# Mutating an antibody Fv against a NifU C-terminal domain protein

The binder covered a mostly helical surface, with a few adjoining loop residues, on the NIF system FeS cluster assembly NifU C-terminal domain-containing protein from the Parcubacteria group. That surface mixed hydrophobic side chains with polar and charged ones.

Target sequence: MSKKTDKIIAAVEEVLKEFEPLFKDHGGGAELVAVDEDEVILRLIGNCVGCGAAGLHFTGGVDQMIREKVPSIKRITYTD

Starting Fv: VH: QITLKESGPTLVKPTQTLTLTCTVSGFSLTEGFVHWIRQPPGKALEWLGVIFVRGAKFYNAAFMSRLTITKDNSKNQVVLTMNNMDPVDTATYYCARLDFFHFPRTYWGQGTLVTVSS VL: DIQMTQSPSSLSASVGDRVTITCKASQDIHIVLAWYQQKPGKAPKLLIYDASTRHTGVPDRFSGSGYGTDFTFTISSLQPEDIATYFCQQAHQLIPTFGQGTKLEIK

Backbone model:
């Protein structure tokens, strides 16, 4: 695993920690599934799964914070 | 009951540094995060920045060269610092908690008008 | 950043009129759009969220619709107390952005 990948993983995990209180308040969360070069794959869990507009607000915020920390990211994808 | 209140000077001279304090009540800054937003008289709201629960910051690119947001969790305070004030920076400054998960939990301070003039 | 373009910038109407205000987003925001009412000297008050859902206590004459980039806010029968400035806001991104506002006046 490259140093670039390790840096991306660390940045994503820090973002998820910043959102953790909102996750708990919402009854859901997100977890990092994989980093493949400059693509990040996340999974929504709990009440965030299939959340409609609440999910969009949440993922939009997470996406933006990840891209701020790692400007080189090309794609962020959410899986079930 | 969640409240936010802005405090600080209402008159600032050009080139001076503005410092505003947002005092929050009803939630912990370790559990919720705070935006700063301003509104020039008769104009649109402008988002300035946000500080997250662990201290990560996100600034509007147009202001980031002269804008700093900090917080003190134990004092329930979020501080906005903006350098090199200019008359175009005259605005009402708000701090706000904006949470749109499930049901909106939006809380705005009353706002404080800051006038920048000689 | 997602730009919100609101129209008209000002509007004068009579009590009982139907009033329509629009917002366009520069990018797809699905339905993550809010409408606010703001009276002079006051902070914005949330009226509509998720494009069409009325916030608690908001009268039925206020409604919203839209998806993607084009959104509409309607007051079905204007009342004297509805004099205010109205703003849209997208919340799809971490950076909220706001429409420039529509100043509504009663003839």
């Amino acid at each position: 695993m490259s140093k670039k990948t390790d840096k991306i993983i660390a940045a994503v995990e820090e973002v998820l920690k910043e959102f953790e209180p909102l996750f708990k308040d919402h009854g859901g969360g997100a977890e990092l599934v994989a980093v493949d070069e400059d693509e990040v794959i996340l999974r929504l869990i709990g009440n965030c799964v299939g959340c409609g507009a609440a999910g969009l607000h949440f993922t939009g915020g997470v996406d933006q914070m990840i891209r701020e920390k790692v400007p080189s990211i090309k794609r962020i994808t959410y899986t079930d | 009951q969640i409240t936010l209140k802005e405090s600080g000077p209402t008159l600032v001279k050009p080139t001076q540094t503005l410092t505003l304090t947002c005092t929050v009540s009803g939630f912990s800054l370790t559990e919720g995060f705070v935006h700063w937003i301003r509104q020039p008289p008769g104009k649109a709201l402008e988002w300035l920045g946000v500080i997250f629960v662990r201290g990560a910051k996100f600034y509007n690119a147009a202001f980031m060269s002269r804008l700093t947001i900090t917080k003190d969790n134990s004092k329930n305070q979020v501080v906005l610092t903006m350098n090199n004030m200019d008359p175009v920076d005259t605005a009402t400054y708000y701090c706000a908690r904006l949470d749109f998960f499930h049901f909106p939990r939006t809380y705005w301070g009353q706002g404080t008008l800051v006038t920048v003039s000689s | 950043d997602i730009q919100m373009t609101q129209s008209p910038s000002s509007l004068s109407a009579s009590v009982g009129d139907r009033v329509t205000i629009t917002c366009k987003a520069s990018q797809d925001i699905h339905i993550v759009l809010a409408w606010y009412q703001q009276k002079p000297g006051k902070a914005p008050k949330l009226l509509i969220y998720d494009a069409s859902t009325r916030h608690t206590g908001v009268p039925d004459r206020f409604s919203g619709s839209g998806y993607g980039t084009d959104f509409t806010f309607t007051i079905s029968s204007l009342q004297p107390e509805d004099i205010a400035t109205y703003f849209c806001q997208q919340a799809h991104q971490l950076i909220p952005t706001f429409g420039q506002g529509t100043k509504l006046e009663i003839k």

All structures and outcomes were computed rather than measured, with a model's score for the interface standing in for binding. The prefixes H: and L: mark the binder's heavy and light chains, and unprefixed residues belong to the target. Numbering is sequential along each chain. Each step was compared with the parent sequence, the best design up to that point.

## Step 1: H:phenylalanine 101 to tyrosine, L:aspartate 50 to valine, L:leucine 94 to tyrosine

The variant was inferior by the score and was dropped. In the parent sequence, H:Phe101 lay against Leu22, Ala54 and Phe58, L:Asp50 grazed Ala53, and L:Leu94 met Gly61 and made a backbone hydrogen bond to Gln64. The variant could not be placed reliably on the target, so the cause remained unknown.

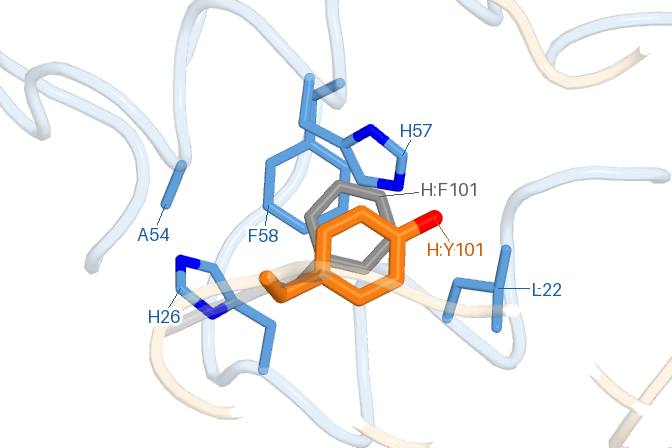
H:Phenylalanine 101 (old side chain, gray) to tyrosine (new, orange), with target residues including Leu22, Ala54 and Phe58 in blue. In every panel, a dashed line is a polar contact in that particular model; the discussion ignores those that don't recur across predictions.

## Step 2: H:phenylalanine 52 to leucine, H:histidine 102 to proline, L:glutamine 93 to leucine

This combination was superior by the score and became the parent sequence. L:Gln93 had rested on Gln64, whereas leucine reached Phe19 and Phe58 and formed a backbone-to-backbone hydrogen bond with His57. H:Leu52 kept Glu18 and Met65 but left Phe19, and H:Pro102 stayed against His26. L:Asp50 also gained a hydrogen bond to His57. Leucine plausibly suited the aromatic patch, though its share of the gain was not isolated.

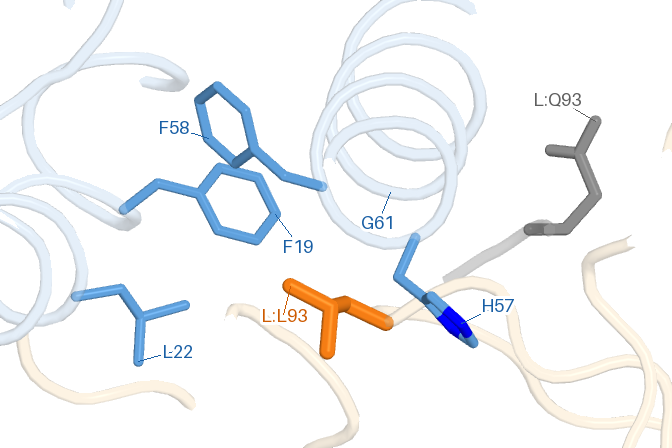
L:Glutamine 93 to leucine near Phe19, His57 and Phe58, with the old binder laid onto the new pose.

## Step 3: H:valine 53 to proline, L:valine 32 to leucine

The pair proved superior by the score and was carried forward. The longer L:Leu32 added Ala53 to valine's contacts with Leu56 and His57. H:Pro53 remained on Pro21 but lost a backbone hydrogen bond to Glu18, consistent with proline's lack of an amide hydrogen. Nearby, H:Arg54 gained a salt bridge to Glu14 and H:Phe33 reached Phe19, which L:Leu93 released.

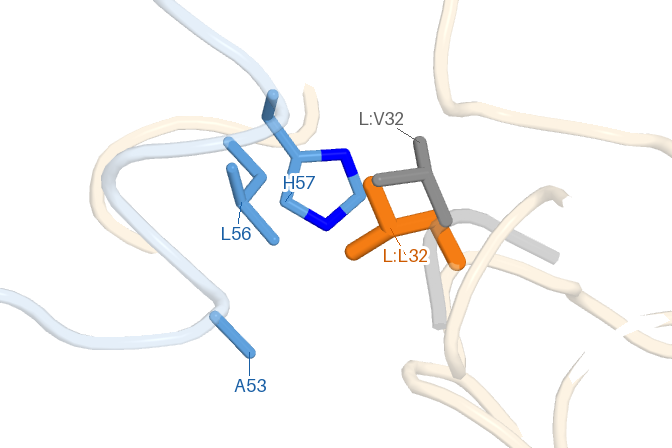
L:Valine 32 to leucine beside Ala53, Leu56 and His57.

## Step 4: H:glutamate 31 to tryptophan, L:leucine 32 to isoleucine

By the score this variant was far inferior, and the parent sequence stood. Tryptophan preserved the contact with Pro21 but could not replace H:Glu31's salt bridge to Lys24. Isoleucine, which branches nearer the backbone, kept Leu56 and His57 but lost Ala53. The bridge from H:Arg54 to Glu14 also disappeared, so weaker charge pairing may have contributed.

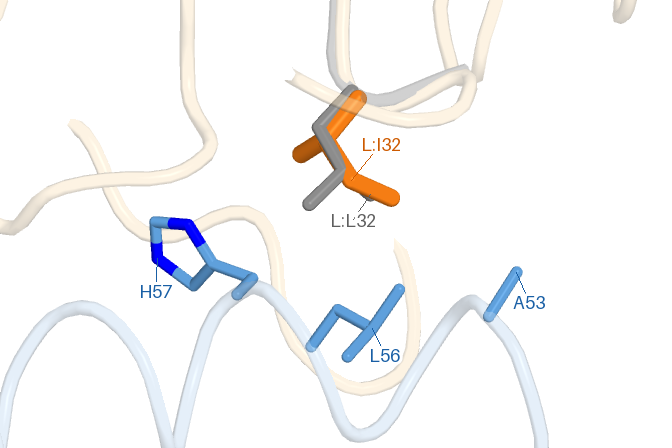
L:Leucine 32 to isoleucine beside Ala53, Leu56 and His57.

## Step 5: H:phenylalanine 101 to threonine, L:histidine 30 to methionine, L:leucine 32 to methionine

The result was far inferior by the score and was discarded. H:Phe101 had nestled among Leu22, Phe23, His26, Cys48, Ala54, Gly55 and Phe58, while threonine met only Ala54 and His57. L:Met30 still touched Leu56, but L:Met32 lost Leu56 and His57. A small polar side chain probably left the largely hydrophobic pocket underfilled, although the light chain could have shared the cost.

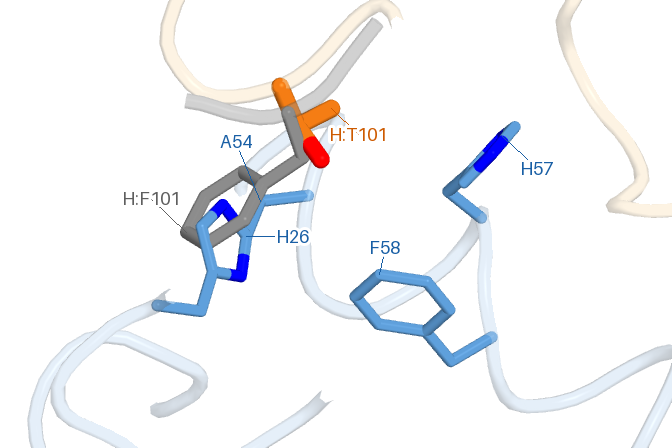
H:Phenylalanine 101 to threonine near His26, Ala54, His57 and Phe58, with the old binder laid onto the new pose.

## Step 6: H:phenylalanine 58 to serine, H:leucine 98 to phenylalanine

Together these mutations were superior by the score, and both were kept. H:Phe58 had leaned on Met65 and Glu68, whereas serine offered Glu68 a hydrogen bond, a natural match for a carboxylate. Neither residue at H:98 contacted the target consistently. However, H:Phe100 gained Phe19, Leu22 and Phe58, taking the last from H:Phe101, so H:Phe98 may have acted indirectly by reshaping their loop.

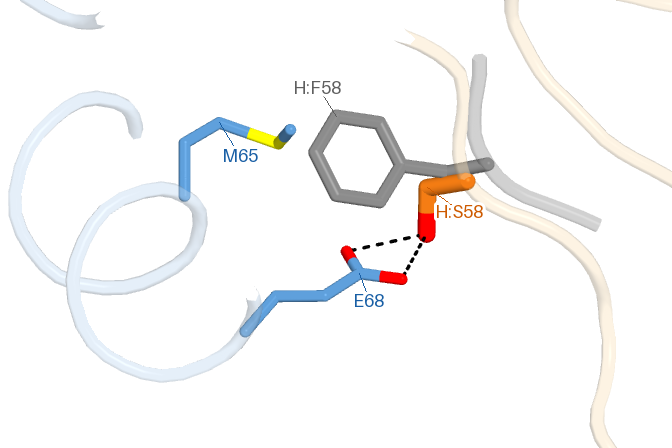
H:Phenylalanine 58 to serine beside Met65 and Glu68.

## Step 7: H:phenylalanine 33 to glutamine, H:alanine 56 to glycine, H:serine 58 to alanine

This set was far inferior by the score and went no further. H:Phe33 had covered Phe19 and Leu22, H:Ala56 had engaged Glu18, and H:Ser58 had bonded to Glu68. The mutations removed a ring, a methyl group and a hydroxyl, but without a dependable model of the complex their effects could not be traced.

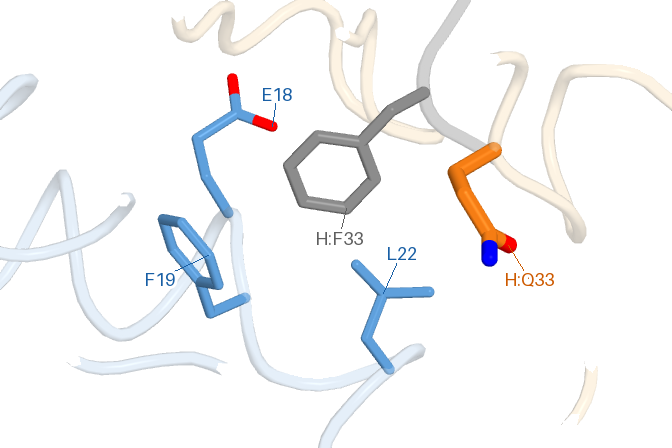
H:Phenylalanine 33 to glutamine near Glu18, Phe19 and Leu22.

## Step 8: H:lysine 57 to threonine, L:histidine 92 to tyrosine

The variant came out inferior by the score, leaving the parent sequence unchanged. H:Lys57 had only brushed Met65 and Glu68, and threonine made no lasting contact. L:Tyr92, like histidine, skimmed Leu56, His57, Gly60 and Gly61. These marginal contacts did not explain the decline.

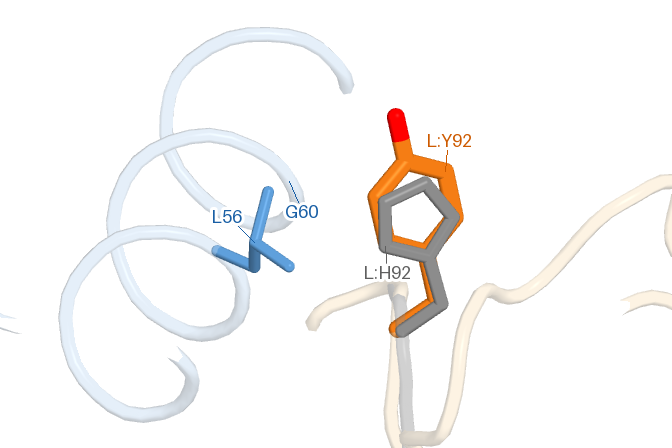
L:Histidine 92 to tyrosine near Leu56 and Gly60.

## Step 9: H:leucine 52 to histidine, H:tyrosine 59 to leucine, H:phenylalanine 101 to methionine

Far inferior by the score, this variant was set aside. H:Leu52 had sat against Glu18 and Met65, and H:Phe101 against Phe23, His26, Asn47 and Ala54, while H:Tyr59 had no persistent partner. Disturbed packing at either site was possible, but the predicted arrangement was too uncertain to show it.

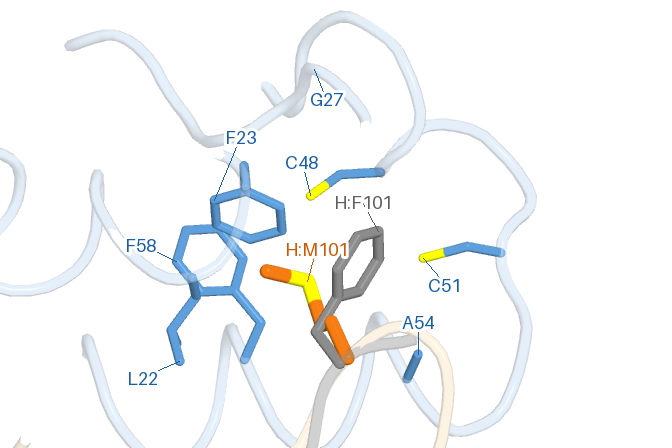
H:Phenylalanine 101 to methionine near Leu22, Phe23, Ala54 and Phe58, with the variant laid onto the earlier design's pose.

## Step 10: H:alanine 56 to lysine, H:lysine 57 to histidine, H:phenylalanine 100 to leucine

The score rated this combination far inferior, and it was not kept. H:Phe100 had spanned Phe19, Leu22, His57 and Phe58, but leucine held only His57. H:Lys56 retained its Glu18 contacts and reached Glu14, and H:His57 made a backbone hydrogen bond to Lys69. Those additions apparently did not offset the lost aromatic packing.

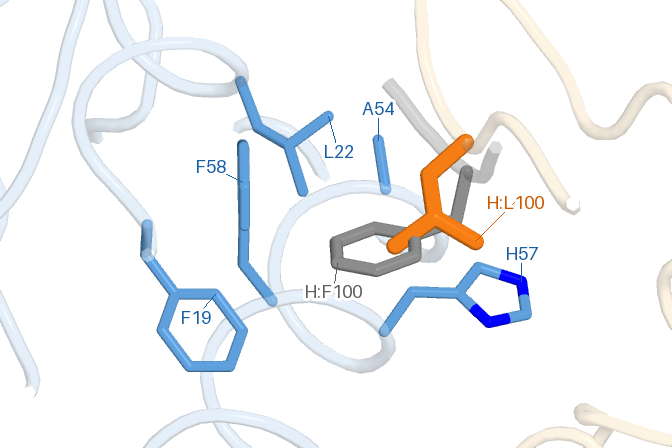
H:Phenylalanine 100 to leucine among Phe19, Leu22, His57 and Phe58.

## Step 11: H:proline 53 to alanine, H:arginine 105 to lysine, L:leucine 32 to glycine

This design was inferior by the score and was dropped. H:Ala53 traded packing against Pro21 for a backbone hydrogen bond to Glu18. Lacking a side chain, L:Gly32 merely grazed His57, where leucine had covered Ala53, Leu56 and His57. Neither residue at H:105 steadily engaged the target, so reduced packing at the other two sites seemed the likelier cause.

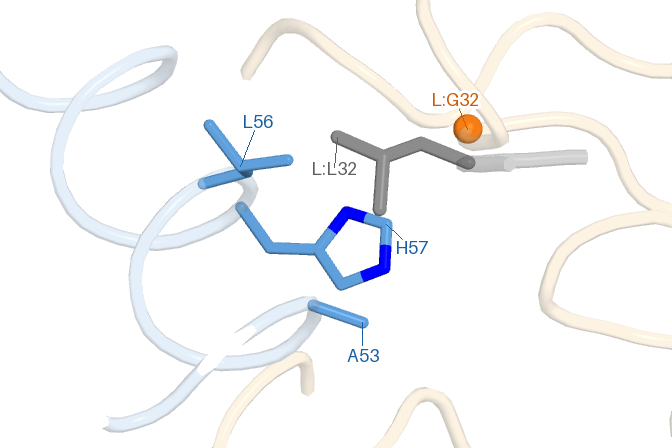
L:Leucine 32 to glycine beside Ala53, Leu56 and His57.

## Step 12: H:proline 53 to alanine, H:proline 102 to phenylalanine

Replacing both prolines was inferior by the score, so they stayed. H:Ala53 again exchanged Pro21 for the Glu18 bond. H:Phe102 pressed against His26 and Ala54, which proline had touched only lightly. H:Phe100 gained a backbone hydrogen bond to His57 but lost Phe19, Leu22 and Phe58, suggesting that the new ring had shifted its loop.

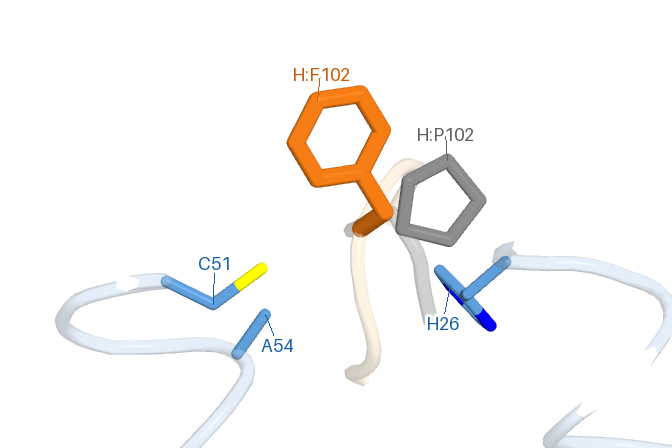
H:Proline 102 to phenylalanine near His26, Cys51 and Ala54.

## Step 13: H:arginine 54 to lysine, L:alanine 91 to leucine

By the score the pair was inferior, and neither mutation was retained. H:Lys54 kept the Glu18 contacts and no longer crowded the like-charged Lys17, but it lost the Glu14 salt bridge, perhaps because of its shorter reach. L:Leu91 kept the backbone hydrogen bond to His57 and added packing there, without a net benefit for the pair.

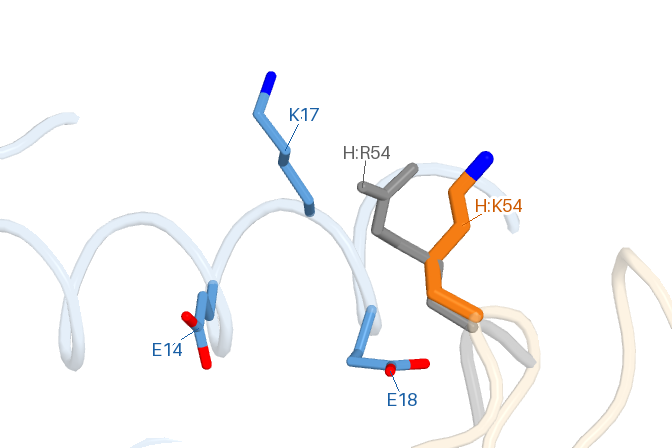
H:Arginine 54 to lysine beside Glu14, Lys17 and Glu18.

## Step 14: H:glycine 32 to alanine, H:alanine 56 to threonine, L:isoleucine 95 to serine

This variant was superior by the score and replaced the parent sequence. H:Thr56 preserved alanine's packing and backbone bond with Glu18 and added another hydrogen bond to it. L:Ser95 hydrogen-bonded to Gln64 in place of isoleucine's packing and backbone bond, while neighbouring L:Leu94 gained Phe19 and Gly61. H:32 had no regular target contact before or after. Small hydroxyl side chains plausibly suited these polar partners, though none of the mutations was tested alone.

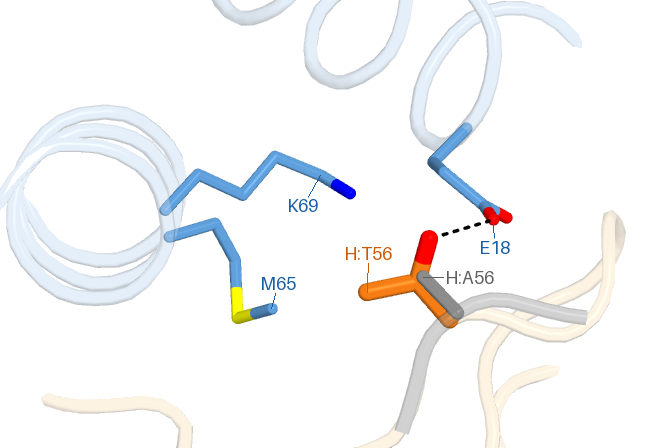
H:Alanine 56 to threonine near Glu18, Met65 and Lys69.

## Step 15: H:proline 53 to alanine, H:phenylalanine 100 to histidine, L:histidine 30 to tyrosine

The outcome was inferior by the score, and the parent sequence held. Like leucine earlier, H:His100 kept His57 but lost Phe19, Leu22 and Phe58, suggesting that this site needed a ring both large and nonpolar. H:Ala53 again gave up packing for a backbone bond, and L:Tyr30 stayed on Leu56. The salt bridge from H:Glu31 to Lys24 was also lost.

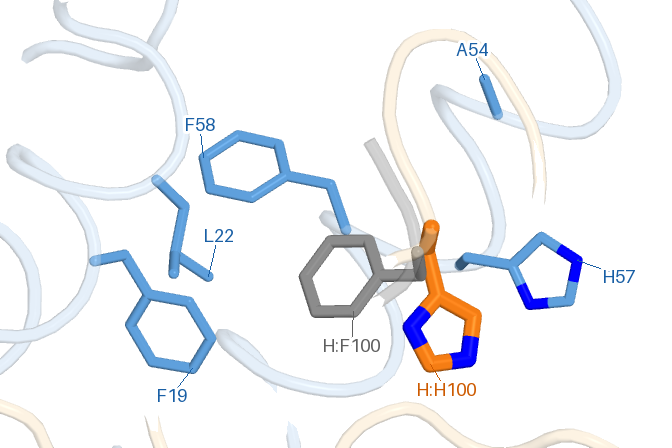
H:Phenylalanine 100 to histidine among Phe19, Leu22, His57 and Phe58.

## Step 16: L:isoleucine 31 to methionine, L:serine 95 to asparagine

The variant was roughly equivalent by the score and was not adopted. L:Met31 kept Ala53 and added Leu56, L:Asn95 preserved the hydrogen bond to Gln64, and H:Phe101 gained Cys48. Both mutations conserved the local chemistry, which may explain why they were tolerated.

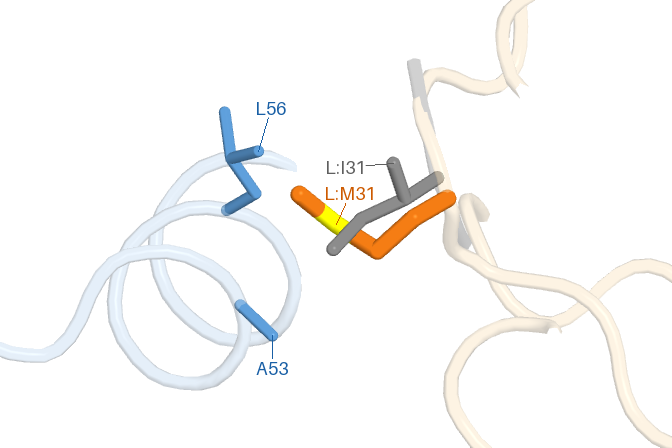
L:Isoleucine 31 to methionine beside Ala53 and Leu56.

## The resulting design

The best design came from step 14 and also carried the mutations of steps 2, 3 and 6. It was far superior to the start by the score, and its interface was predicted with confidence.

Final Fv: VH: QITLKESGPTLVKPTQTLTLTCTVSGFSLTEAFVHWIRQPPGKALEWLGVILPRGTKSYNAAFMSRLTITKDNSKNQVVLTMNNMDPVDTATYYCARFDFFPFPRTYWGQGTLVTVSS VL: DIQMTQSPSSLSASVGDRVTITCKASQDIHILLAWYQQKPGKAPKLLIYDASTRHTGVPDRFSGSGYGTDFTFTISSLQPEDIATYFCQQAHLLSPTFGQGTKLEIK

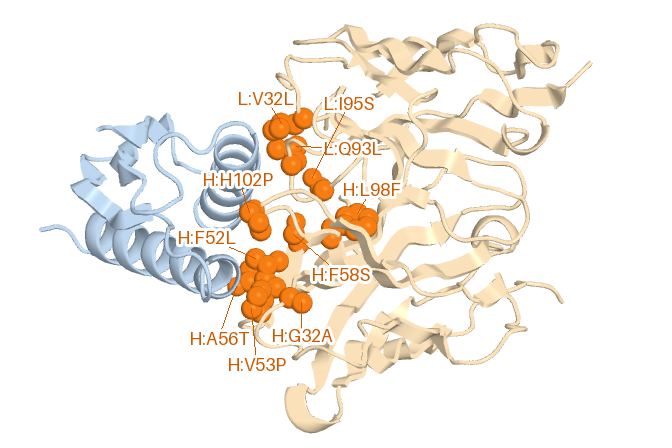
The final complex, with the target pale blue, the binder pale orange and side chains that differ from the start as orange spheres.

## What the predictions favored

At the hydrophobic centre, the predictions favored phenylalanines: H:Phe100 across Phe19, Leu22, His57 and Phe58, H:Phe101 against Phe23, His26 and Ala54, and H:Phe33 over Phe19 and Leu22. Aliphatic residues surrounded them, with L:Leu32 on Leu56 and His57, H:Leu52 and L:Leu94 on Met65, H:Pro53 on Pro21 and H:Pro102 on His26.

At the polar positions they favored matched partners: H:Glu31 for Lys24, H:Arg54 for Glu14 and L:Asp50 for His57. Small hydrogen-bonding side chains at H:56, H:58 and L:95 served Glu18, Glu68 and Gln64, respectively.

Because mutations always came in groups, each preference remained an inference. Within that limit, the predictions argued against replacing the three phenylalanines or L:Leu32, putting alanine at H:53 or a bulky ring at H:102, and breaking the salt bridges.